Scientist: The target is a bacterial L-rhamnose mutarotase, with the sequence MKRKASIMFVHQDKYEEYKQRHDDIWPEMAEALKAHGAHHYSIFLDEETGRLFAYLEIEDEEKWRKMADTEVCQRWWKSMAPLMKTNSDFSPVAIDLKEVFYLD

The starting minibinder is SEEEQLEREHERQAAAIMEAAFEAADEAAEAIRNQGGGGKEGERRREEEAEFIWFFIMKRAREAVRQLREDYERRLEELNQ

Folding the sequences together gives this model.
Amino acid sequence: MKRKASIMFVHQDKYEEYKQRHDDIWPEMAEALKAHGAHHYSIFLDEETGRLFAYLEIEDEEKWRKMADTEVCQRWWKSMAPLMKTNSDFSPVAIDLKEVFYLD
Amino acid sequence: SEEEQLEREHERQAAAIMEAAFEAADEAAEAIRNQGGGGKEGERRREEEAEFIWFFIMKRAREAVRQLREDYERRLEELNQ
């Protein structure tokens, strides 16, 4: 499996709602994430800056890339857009991080 | 500033395209799903059609937003010369 990490950005006054939405994640969204090969998906918030640090492990890059084309993912992005910084198509603004250390 | 106004105009236009596309895709897919007939095989075919039309409409919308983004970037470059 490949490890992926990124930074996203949640708006200052939306921290609790962001968490609540994920606590109540749509069952179809959770199923789609798993069906597209995601494992150990965690999101950490730096409350001082609004930065979200996402970490996940994926089975296959091509399989994972198709997640974005799904209806449930696009609806999820649209539903979350008021809470966070997004691109013009509602996808989250994200900065991919380079892995610089791994200890098994 | 003129740059900020251009950015807000772009964001409004892109959001409008995406919102309209979600509405159109939902309506088109729902219309197909509600046609009825054909038993289990007909239902399966309609579901495949509904998924395709939803995807197609959204794909066209994302392409339009990409074009709109390119036009915005060109206008921004012209403003800064």

Colleague: All structures and changes in binding described here are predictions, not measurements.

Scientist: What does F22S do in the binder's first helix?

Colleague: That variant is expected to be a weaker binder. F22 lies against the target's Q74, R75, K78 and F90, whereas with serine the binder cannot be placed reliably. A small polar group probably leaves that broad surface uncovered.

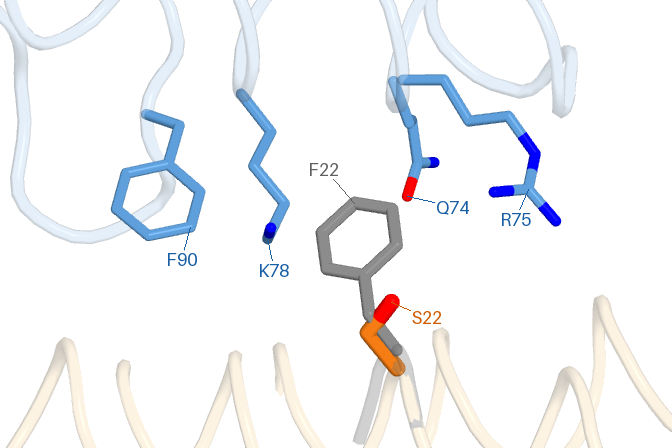
F22S laid onto the earlier pose by the target's Q74, R75, K78 and F90, with the old side chain gray, the new one orange and target residues blue. Throughout, dashed lines are the polar contacts of just the one model drawn; a bond that most other predictions lack is treated as absent in the text.

Scientist: And W54R, in the second helix?

Colleague: Predicted binding weakens. The tryptophan rests against the target's E71 and Q74, and arginine leaves the binding arrangement uncertain. Arginine could in principle pair with E71, but a flexible charged chain seems a poor substitute for a flat ring.

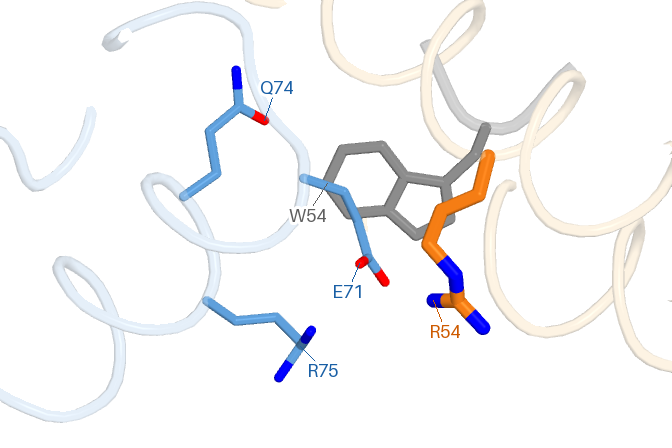
W54R beside the target's E71, Q74 and R75.

Scientist: What about F22V?

Colleague: We expect a weaker binder. The ring's contacts with the target's Q74, R75, K78 and F90 give way to an ill-defined complex. Valine is hydrophobic, but likely too short to span that patch.

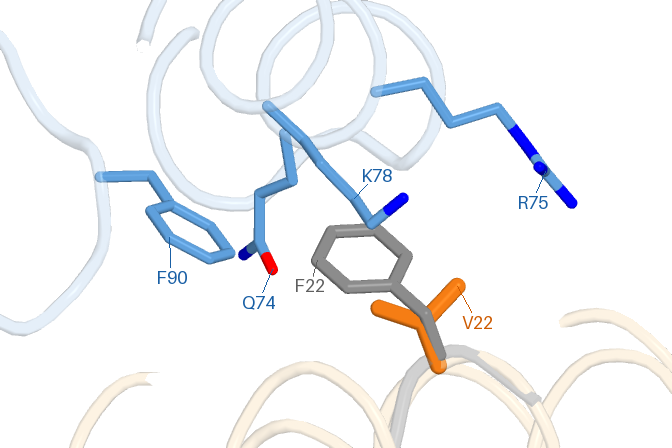
F22V laid onto the earlier pose, with the target's Q74, R75, K78 and F90.

Scientist: How does H10Q fare in the first helix?

Colleague: It should bind about as well as the reference, which is still the starting design. Histidine hydrogen-bonds to S88 in a target loop, and glutamine's amide does the same job.

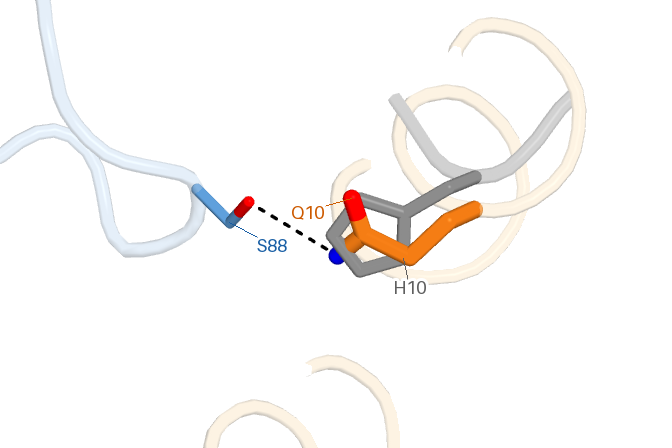
H10Q next to the target's S88.

Scientist: What happens with V65A in the second helix?

Colleague: It is expected to be a stronger binder, and becomes the reference. Valine touches the target's S88, while alanine touches both S88 and D89, and the binder's R62 now leans on D89 too. The smaller side chain may let the helix settle closer to the loop.

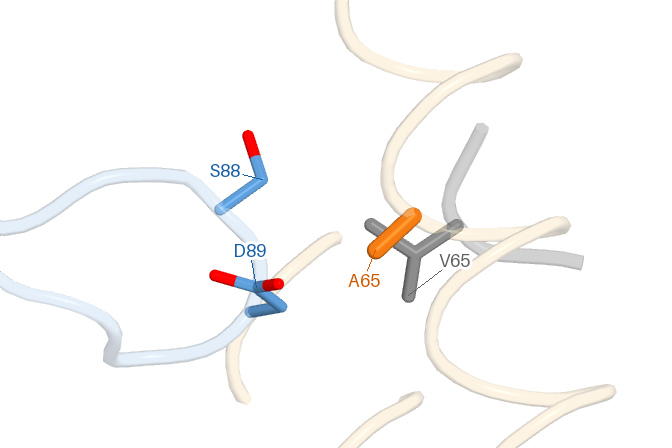
V65A with the target's S88 and D89.

Scientist: With A65 in place, what does H10Y give?

Colleague: A much weaker binder is predicted. Where histidine hydrogen-bonds to the target's S88, tyrosine yields no dependable model of the complex. It is longer than histidine or glutamine and might fit poorly, though the contacts don't establish that.

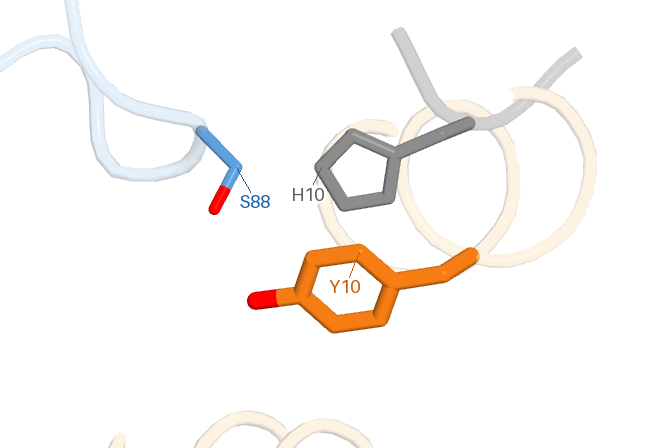
H10Y near the target's S88.

Scientist: And A14L, a turn along that helix?

Colleague: Expected binding drops sharply. Alanine's methyl group sits against the target's S88, and with leucine the binder finds no clear position. I infer that there is little spare room here.

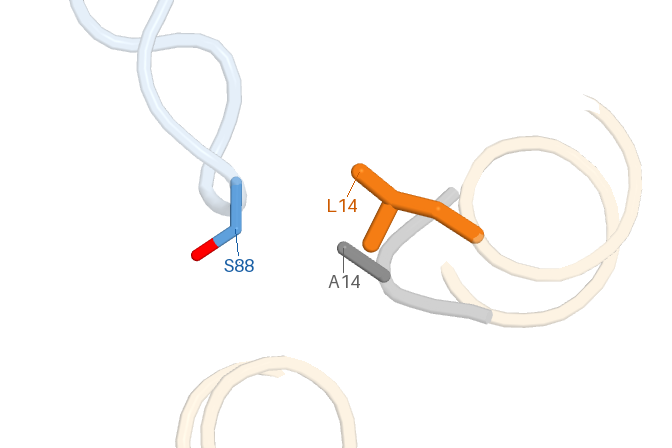
A14L facing the target's S88.

Scientist: What about M18Y, another turn along?

Colleague: This variant is expected to bind far more weakly. Methionine nestles against the target's D89 and F90, but the tyrosine complex is too uncertain to read. A flexible, nonpolar chain may follow that surface in a way a rigid ring cannot.

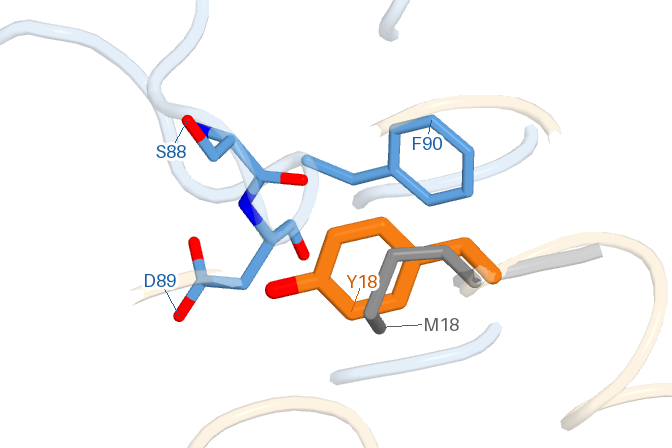
M18Y laid onto the earlier pose, with the target's S88, D89 and F90.

Scientist: How about A14M?

Colleague: The prediction is a far weaker binder. Alanine's close fit to the target's S88 is replaced by an unreliable placement, as with leucine. Methionine's flexibility doesn't help, which suggests that bulk is the problem.

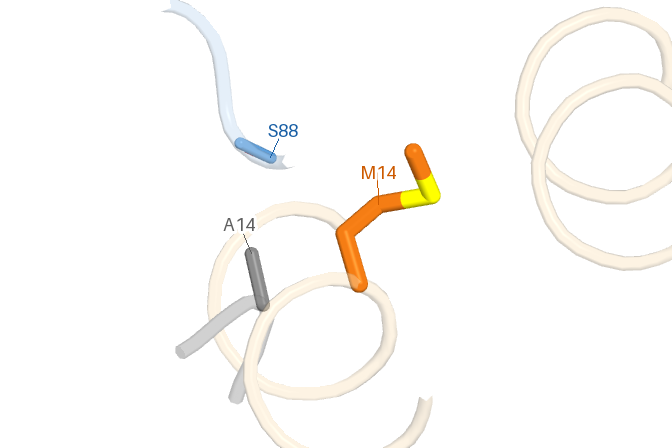
A14M beside the target's S88.

Scientist: What does R69Q do in the binder's second helix?

Colleague: Binding is predicted to strengthen, so this mutation joins V65A in the reference. Arginine only grazes the target's S88. Glutamine lies against N87 and S88 and hydrogen-bonds to both, including the S88 backbone. Its shorter, neutral side chain can donate and accept hydrogen bonds, which seems to suit this polar loop.

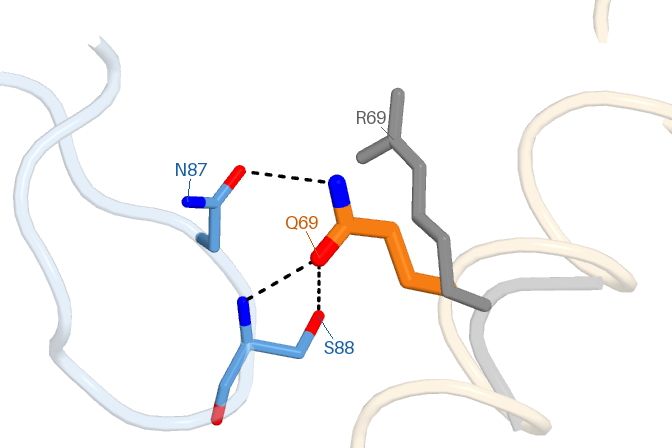
The binder's R69Q with the target's N87 and S88.

Scientist: And A29L, back in the first helix?

Colleague: That is expected to make a stronger binder, and it is carried forward too. Alanine has no consistent contact with the target, and leucine only brushes E71. However, the binder's R33 gains a salt bridge to E71, and its W54 gains a hydrogen bond to the target's Q74. The benefit may be indirect, with leucine helping to position its neighbors.

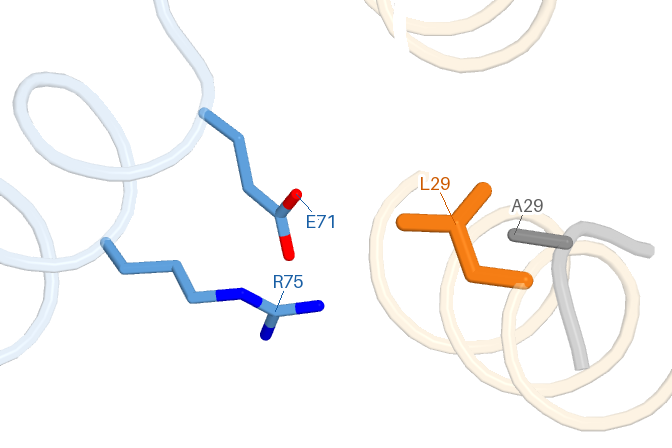
A29L near the target's E71 and R75.

Scientist: What comes of M18H on that new reference?

Colleague: A large loss in predicted binding. Methionine's fit against the target's D89 and F90 gives way to a doubtful complex. Histidine, like tyrosine, brings a rigid ring with polar atoms to a spot that appears to prefer a pliable, nonpolar chain.

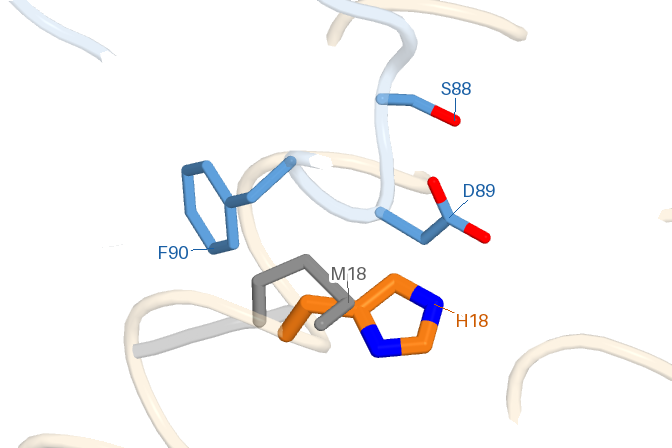
M18H with the target's S88, D89 and F90.

Scientist: What about A65P?

Colleague: It is expected to be a much weaker binder. Alanine touches the target's S88 and D89, while proline keeps no lasting contact. The binder also loses H10's hydrogen bond to S88, R66's salt bridge to D89 and Q69's hydrogen bond to N87. Proline cannot donate a helical backbone hydrogen bond, so it plausibly distorts the helix and disturbs the hold on the whole loop.

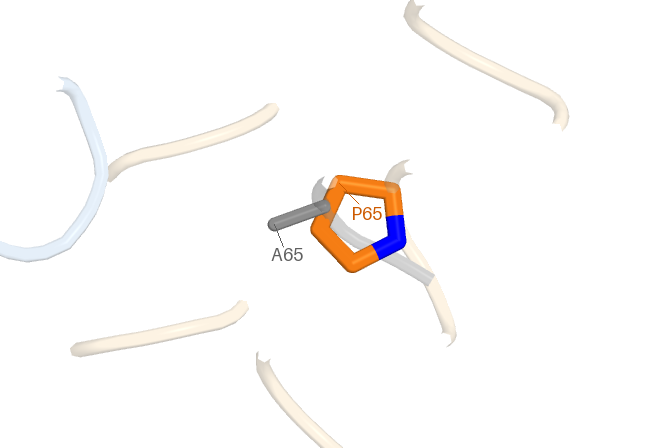
A65P, with the previous binder laid onto the new pose and no target residue drawn.

Scientist: How does H10F compare?

Colleague: Predicted binding is essentially unchanged, so the reference keeps histidine. Phenylalanine trades the hydrogen bond to the target's S88 for a packing contact, and the backbone of the binder's A65 gains a hydrogen bond to S88. A six-membered ring can therefore fit. Tyrosine's extra hydroxyl might explain its different result, but the reference has also changed since then.

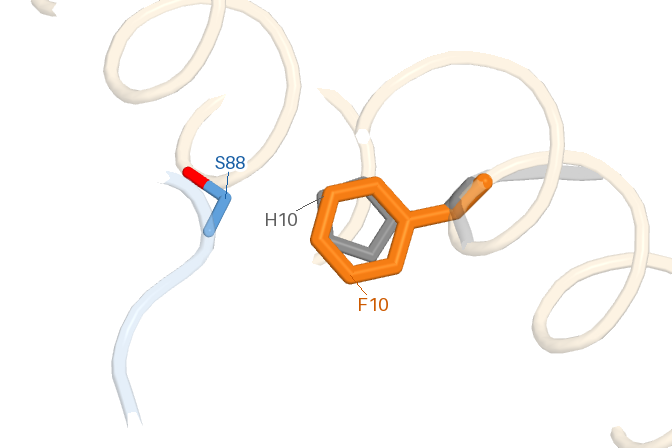
H10F next to the target's S88.

Scientist: And F22Y?

Colleague: We expect a binder of similar strength, and F22 stays. Tyrosine keeps the ring's contacts with the target's R75, K78 and F90, while packing against Q74 gives way to a hydrogen bond with its backbone. The hydroxyl is accommodated without a clear benefit.

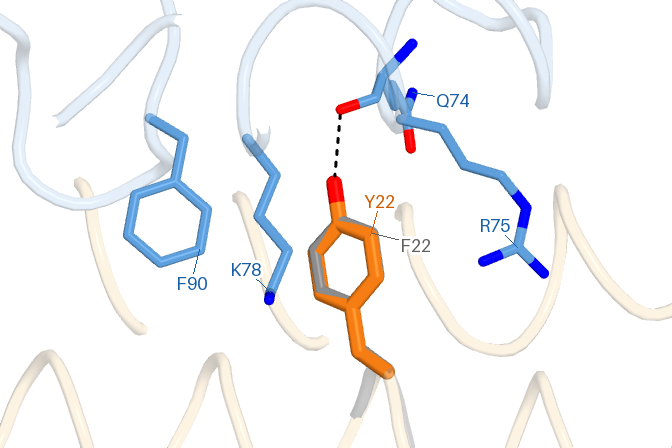
F22Y among the target's Q74, R75, K78 and F90.

Scientist: What does F22Q give?

Colleague: Far weaker binding is expected. Phenylalanine covers the target's Q74, R75, K78 and F90, whereas glutamine leaves the binder without a settled position. A polar amide presumably cannot replace the ring against F90 and the hydrocarbon parts of the other side chains.

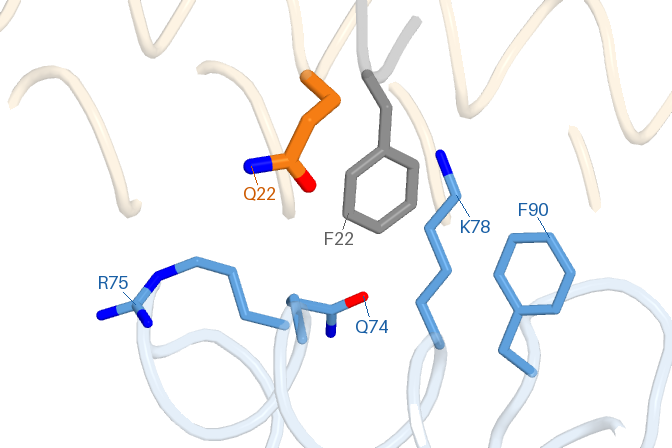
F22Q with the target's Q74, R75, K78 and F90.

Scientist: And F22L?

Colleague: It too is predicted to be a much weaker binder. No trustworthy arrangement replaces the ring's contacts with the target's Q74, R75, K78 and F90. Since leucine and valine fall short while tyrosine holds level, a flat aromatic face seems to matter beyond hydrophobicity alone.

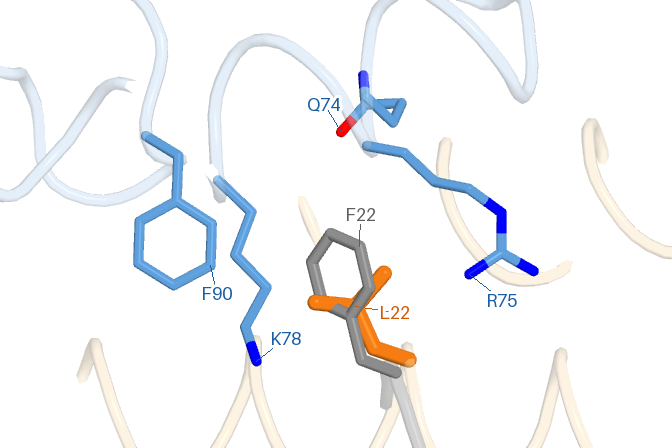
F22L beside the target's Q74, R75, K78 and F90.

Scientist: Which design comes out best overall?

Colleague: The one carrying V65A, R69Q and A29L. It is expected to be a far stronger binder than the starting design, and its interface is modelled with confidence. Its sequence is SEEEQLEREHERQAAAIMEAAFEAADEALEAIRNQGGGGKEGERRREEEAEFIWFFIMKRAREAARQLQEDYERRLEELNQ

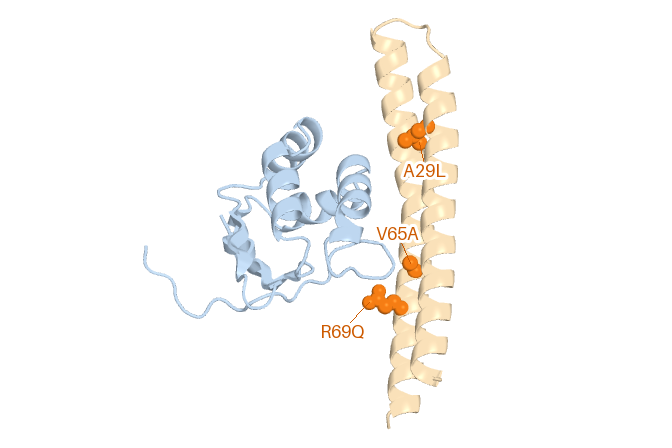
The whole final complex, with the target pale blue, the binder pale orange and side chains that differ from the start as orange spheres.

Scientist: So what does this target want from a binder?

Colleague: Against the target's helical surface around E71 to K78, and nearby F90, the predictions favor aromatic rings: phenylalanine or tyrosine at binder position 22, and tryptophan over arginine at 54. Leucine at 29 appears to support that region. Complementary charges surround it in the model, though they were not varied directly. The binder's E19, D26 and R33 pair with the target's K78, R75 and E71, respectively, while its R62 pairs with the target's D69 and D89, and its R66 with D89.

At the target's N87 to F90 loop, the predictions favor a close fit, with alanine at binder positions 14 and 65, flexible methionine at 18 and hydrogen-bonding glutamine at 69. Position 10 accepts histidine, glutamine or phenylalanine. They argue against tyrosine at 10, bulk at 14, polar rings at 18, proline at 65 and giving up the aromatic ring at 22 or 54.